A nanobody against a Bacteroidaceae DUF7660 protein

The surface our nanobody covers is made of helices and loops, with aromatic and aliphatic side chains lying among charged ones, mostly acidic. It belongs to a DUF7660 domain-containing protein from Bacteroidaceae, and our sequence may be just one domain of it. Every structure and every effect on binding here is computed, not measured.

The target: MTMDCISKRIEEISSKKAFLAFLDELNSSFLKNSEEWENRTIDEFLNAMQSWIEDYSSSEFNDIDWGKVDYSLLARILYMGKIYE

The starting nanobody: QVQLQESGGGLVQPGGSLRLSCAASGTSLSDLALGWYRQAPGKERELVASIGMFGKTKYAESVEGRFTISRDNVKNTLYLQMNSLKPEDTAMYYCRDLFRNSWGQGTQVTVSS

Numbering runs sequentially along each chain, with no antibody scheme, and mutations are always in the binder. At the outset, CDR1 meets target S7, R76 and I83, CDR2 lies against target Y56 and D63, and CDR3 reaches from target F61 to E85. We compare each variant with the reference, the best design so far.

We begin with F54->L in CDR2 and F99->V in CDR3. Predicted affinity rises, and this becomes the reference. L54 keeps the backbone hydrogen bond to target D63 and the contact with I64, giving up E11, S72 and R76. V99 leaves target W52 and Y56 to lie against M80 and Y84, while binder D31 gains a hydrogen bond to target Y79. Smaller side chains may let the loops settle differently, but we cannot credit either alone.

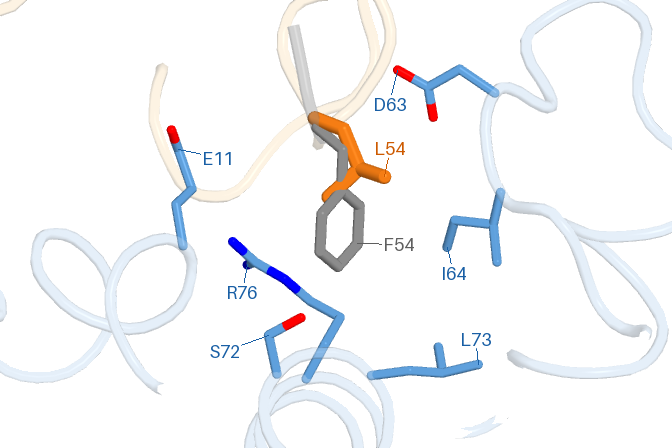
F54->L, with the old side chain gray, the new one orange, and target residues including D63, I64 and R76 blue. Dashes in these pictures mark polar contacts in a single prediction; the discussion ignores those that don't recur across predictions.

Next come L98->D and V99->M in CDR3. Predicted affinity is about the same, so the reference stays. D98 trades contact with target Y56 for a hydrogen bond to S59, and M99 reaches target D55 and Y56 but leaves M80. Binder D31 loses its bond to target Y79, so gains and losses may cancel.

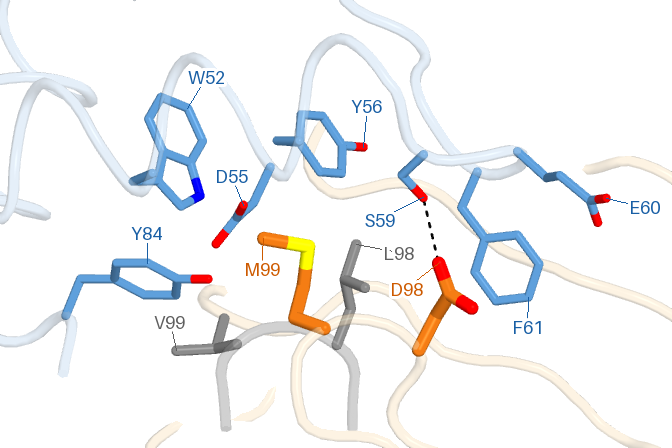
L98->D and V99->M beside target D55, Y56, S59 and F61.

With D31->F in CDR1 and L98->N, the nanobody is predicted to bind more tightly, and we carry both forward. The aspartate's hydrogen bonds to target S7 and Y79 give way to a ring nestled among S7, I10, Y79, M80 and I83. That largely hydrophobic patch plausibly suits phenylalanine better than a charge. N98, whose share is unknown, keeps target F61 and lets go of Y56.

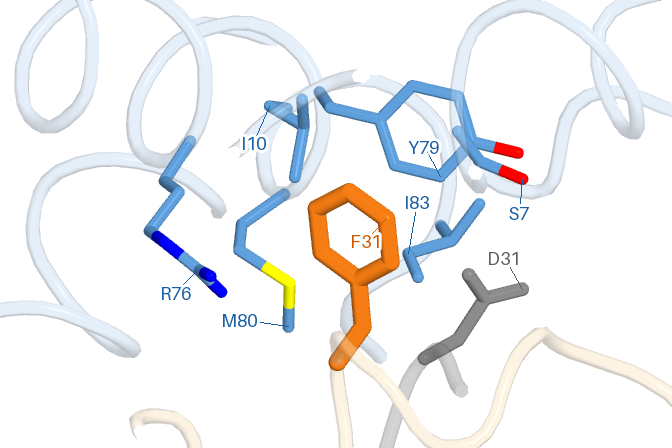
D31->F among target S7, I10, Y79, M80 and I83.

Now take G52->W in CDR2 with V99->M. This variant is far inferior by the score. G52 only grazes the target, whereas tryptophan presses on target F61 and D63, and binder S50 loses its own contact with that F61. M99 exchanges target Y84 for D55 and S59. Since M99 also appears in a neutral variant, crowding at position 52 is the likelier problem.

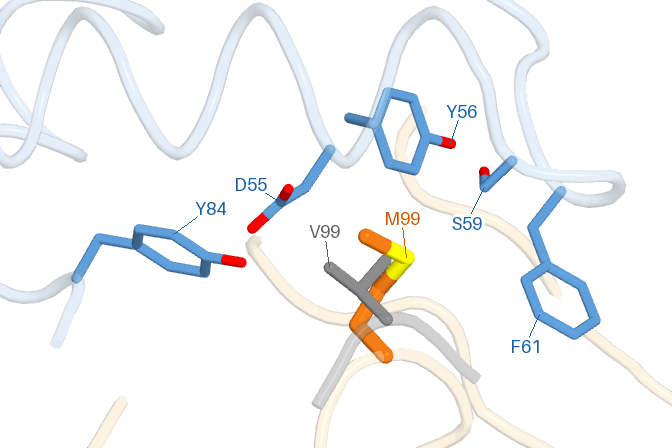
V99->M near target D55, Y56, S59 and Y84.

We combine S50->W and L54->F in CDR2 with N98->D, and predicted affinity falls sharply. The nanobody can no longer be placed reliably, so we have no new contacts to read. In the reference, S50 and N98 both touch target F61. F54 and D98 each fit in earlier complexes, which casts suspicion on the bulk of W50.

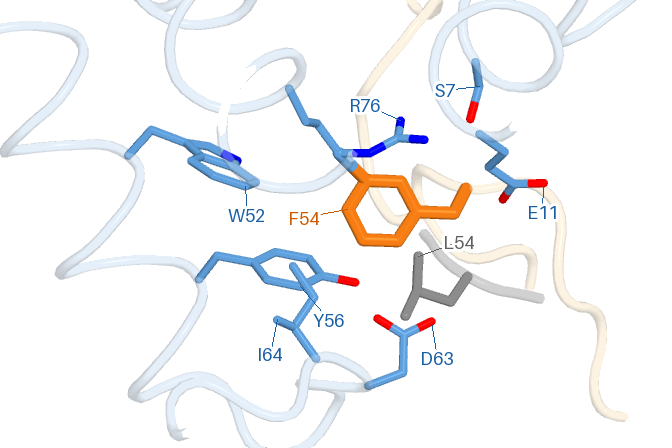
L54->F with target E11, D63, I64 and R76.

L54->W, paired with R100->F in CDR3, is predicted to bind more weakly. W54 retains leucine's contacts and adds target L73, while F100 adds target M80 and I83 to the existing Y84 contact. Binder V99 does lose target Y56, but the contacts give no clear explanation. Touching more of the target need not improve a design.

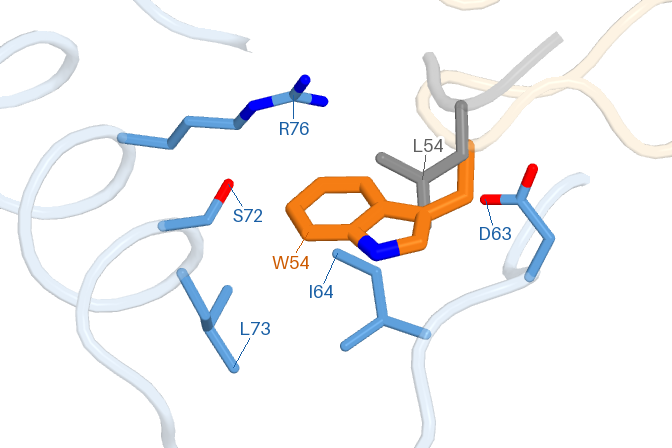
L54->W beside target D63, I64, L73 and R76.

For M53->H and G55->R, both in CDR2, predicted affinity drops steeply, and no dependable arrangement emerges. In the reference, M53 rests on target W52 and Y56, and the backbones of M53 and G55 both bond to target D63. A polar ring may suit that aromatic patch poorly, and arginine may disturb a turn that relies on glycine.

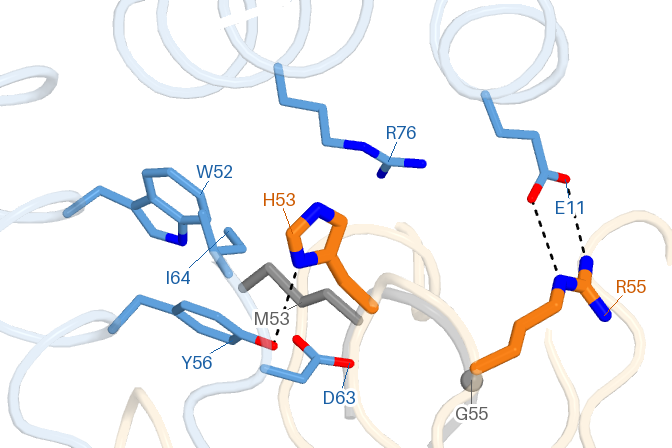
M53->H and G55->R near target W52, Y56 and D63.

Putting S50->W together with M53->H gives a variant far inferior by the score, again with an uncertain placement. The original residues meet the target's aromatic rings, serine at F61 and methionine at W52 and Y56. Both mutations recur from poor variants, but neither is tested alone.

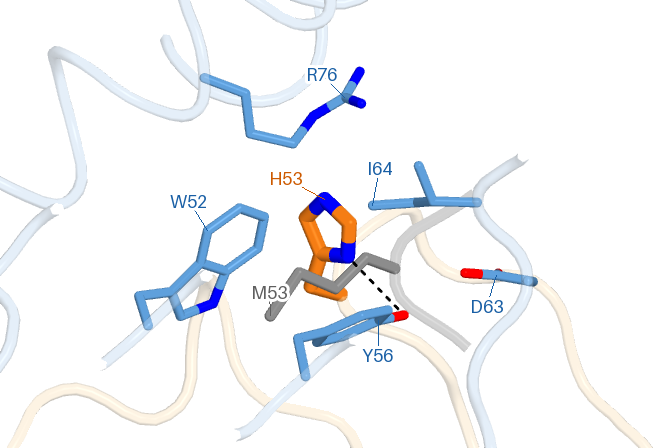
M53->H with target W52, Y56, D63 and R76.

What about L54->R with G55->I? The nanobody is predicted to bind much more weakly, and its position on the target is unresolved. In the reference, both residues bond through their backbones to target D63. Arginine would bring positive charge near target R76, and branched isoleucine may resist a backbone shape that glycine adopts easily.

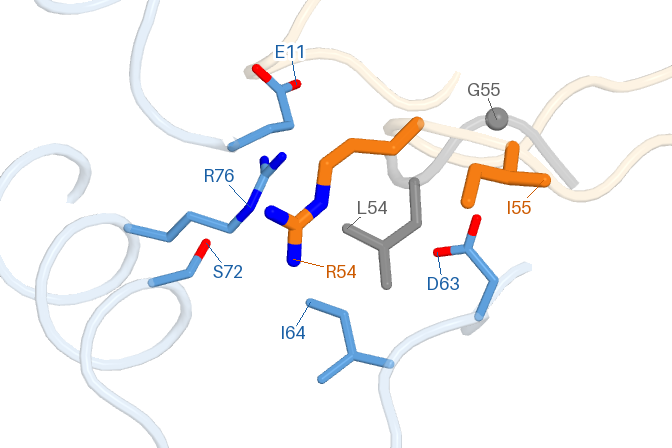
L54->R and G55->I, laid onto the earlier design's pose, near target D63, I64 and R76.

F31->M, G52->K and N98->W alter all three CDRs, and predicted affinity falls a long way. With no trustworthy complex, we reason from the reference. The variant removes the ring lying against target I10, Y79 and M80, puts a long charged chain where glycine sits close to the target, and adds bulk beside target F61. Any of these could contribute.

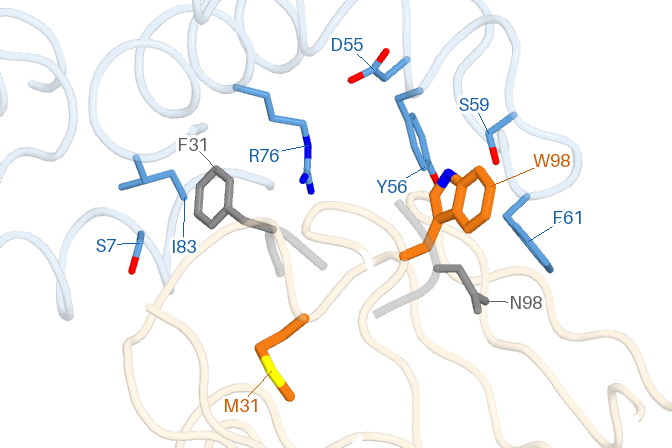
F31->M and N98->W, laid onto the earlier design's pose, with target S7, Y56, F61 and I83.

The combination of S30->Y in CDR1, L54->D and N98->Y is far inferior by the score, and its contacts cannot be assigned. Aspartate replaces a leucine that touches target D63 and I64, so charge repulsion is plausible. The tyrosines may also be too large where S30 bonds to target R76 and N98 meets target F61.

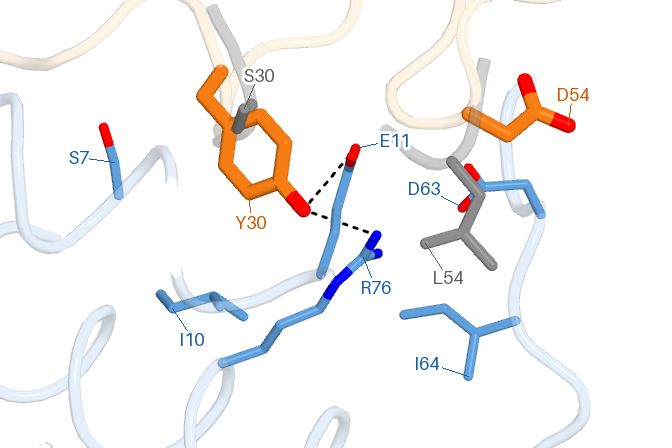
S30->Y and L54->D near target S7, E11, D63 and R76.

We turn to M53->I and K56->T in CDR2. Predicted affinity rises, giving us a new reference. I53 preserves methionine's backbone bonds and its contacts with target W52 and Y56, and adds R76. T56 keeps the backbone bond to target D63 and makes a further hydrogen bond to it through its side chain. A short hydroxyl-bearing residue seems well suited to that carboxylate, though the gain belongs to the pair.

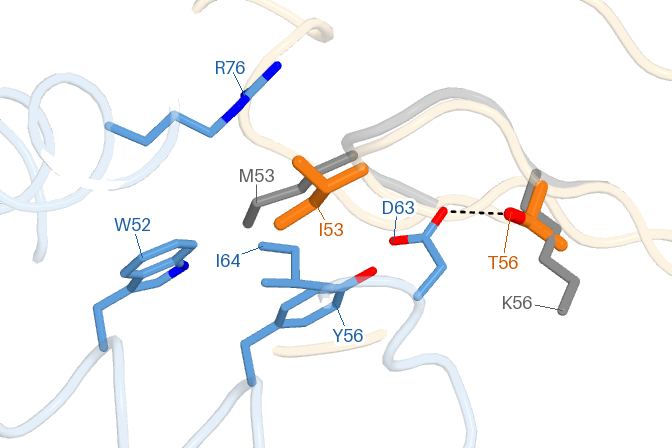
M53->I and K56->T beside target W52, Y56, D63 and R76.

With T56->H and N98->D, the nanobody is predicted to bind more weakly. H56 keeps the backbone bond to target D63 but lacks threonine's side-chain bond. D98 gains hydrogen bonds to target S59 and the backbone of E60, while binder R100 loses its bond to the backbone of target E85. The lost bonds, or an extra acid near target E60, may outweigh the gains.

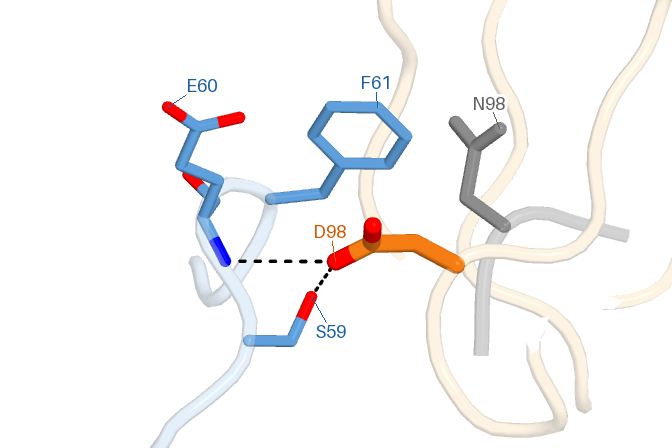
N98->D with target S59, E60 and F61.

Next, F31->W with V99->P is inferior by the score. Tryptophan still touches target S7, Y79 and I83 but misses I10 and M80, suggesting that the larger ring sits less snugly. Proline gives up valine's contact with target Y56 and finds no lasting replacement, and neighbouring N98 loses target F61.

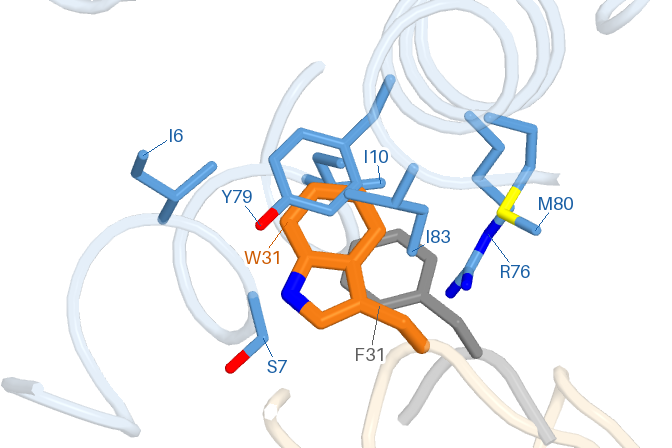
F31->W among target S7, I10, Y79, M80 and I83.

When I53->W accompanies V99->M, predicted affinity falls sharply, and no binding mode can be trusted. I53 fits against target W52, Y56 and R76, and V99 against target Y56. Given the earlier neutral variant containing M99, we might infer that position 53 lacks room for tryptophan.

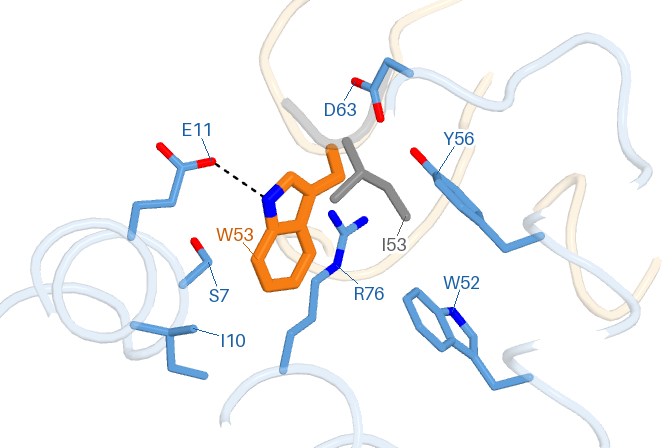
I53->W near target W52, Y56, D63 and R76.

V99->L and R100->K leave predicted affinity essentially unchanged, and the reference stands. Leucine adds target D55 to valine's Y56 contact. Lysine, like arginine, lies against target Y84 and bonds to the backbone of E85. Similar chemistry appears to do a similar job.

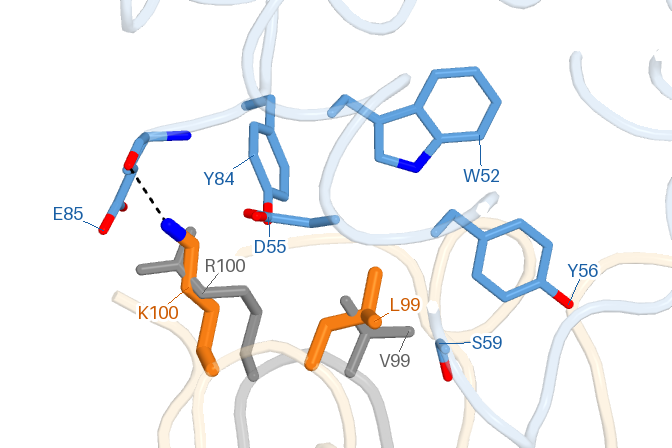
V99->L and R100->K beside target D55, Y56, Y84 and E85.

Now consider S28->P in CDR1, G52->A in CDR2 and N101->G in CDR3. This variant is superior by the score and becomes the reference. P28 exchanges serine's contact with target M3 for S7 and Y79, and binder T27 now meets target I83. A52 rests against target D63, which glycine only brushes, while position 101 has no persistent contact before or after. Proline may steady its loop and alanine may fill a small gap, but their effects are not separated.

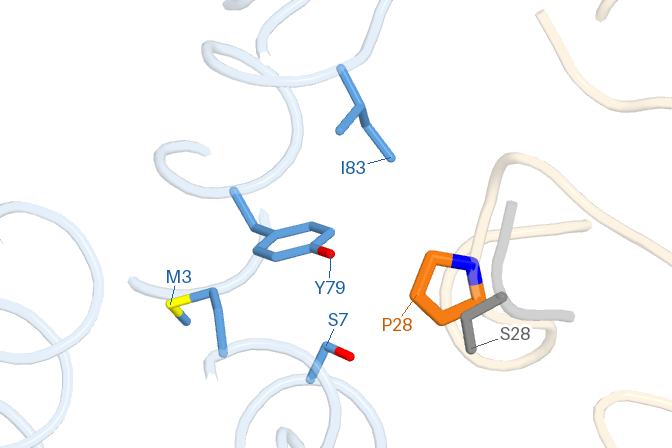
S28->P with target M3, S7, Y79 and I83.

With S30->R, G55->K and V99->L, predicted affinity falls. R30 gains a salt bridge to target E11 but loses the backbone bond to R76, and L99 adds target Y84. K55 forfeits glycine's backbone bond to target D63 and scarcely reaches it. Those backbone bonds may be worth more than the new charge pair.

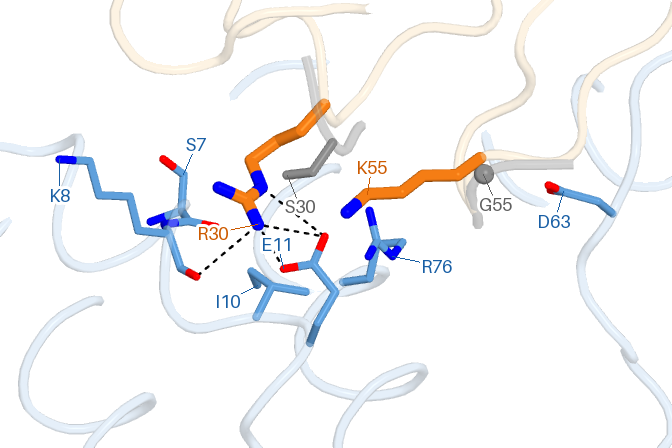
S30->R and G55->K near target S7, E11, D63 and R76.

The variant carrying I53->K and N98->L is predicted to bind far more weakly, with no reliable placement. Leucine at 98 sits against target F61 in earlier references, as asparagine does now. Suspicion therefore falls on lysine, which puts a charge where isoleucine meets target W52 and Y56.

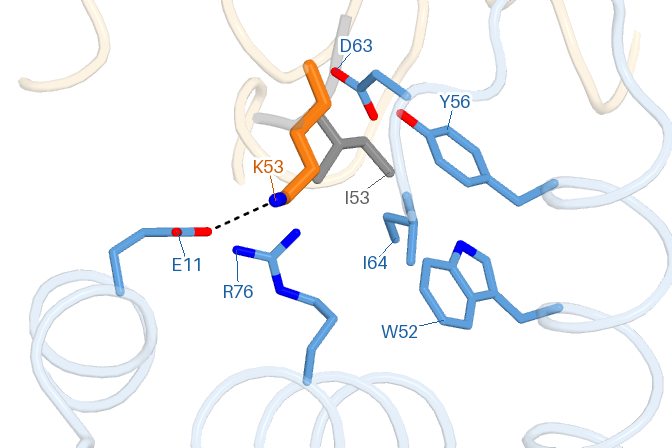
I53->K beside target W52, Y56, D63 and R76.

The best design overall thus carries S28->P, D31->F, G52->A, M53->I, F54->L, K56->T, L98->N, F99->V and N101->G. It is far superior to the start by the score, and its interface is modelled with confidence, though whether it really binds is unknown.

Its sequence: QVQLQESGGGLVQPGGSLRLSCAASGTPLSFLALGWYRQAPGKERELVASIAILGTTKYAESVEGRFTISRDNVKNTLYLQMNSLKPEDTAMYYCRDNVRGSWGQGTQVTVSS

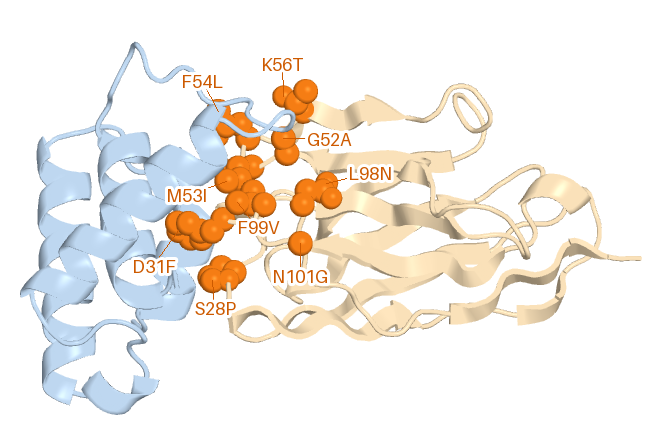
The whole final complex, with the target pale blue, the binder pale orange, and side chains that differ from the start as orange spheres.

So what does this target want? Because mutations arrive in groups, our answers are inferences. In CDR1, the predictions favor phenylalanine at 31 against target I10, Y79 and M80, with proline at 28 nearby. In CDR2, they favor compact residues that preserve the hydrogen bonds to target D63: leucine at 54, glycine at 55 and threonine at 56. Alongside these go small residues at 50 and 52, and an aliphatic one at 53 against target W52 and Y56. In CDR3, they favor asparagine at 98 beside target F61, valine or leucine at 99 on target Y56, and arginine or lysine at 100 by target Y84 and E85.

The predictions disfavor variants that put tryptophan into CDR2, charge at 52 through 54, large rings at 98 or proline at 99, as well as every replacement tried for G55. On this surface, they tend to prefer a close fit with intact backbone bonds to the extra contacts of a bigger side chain.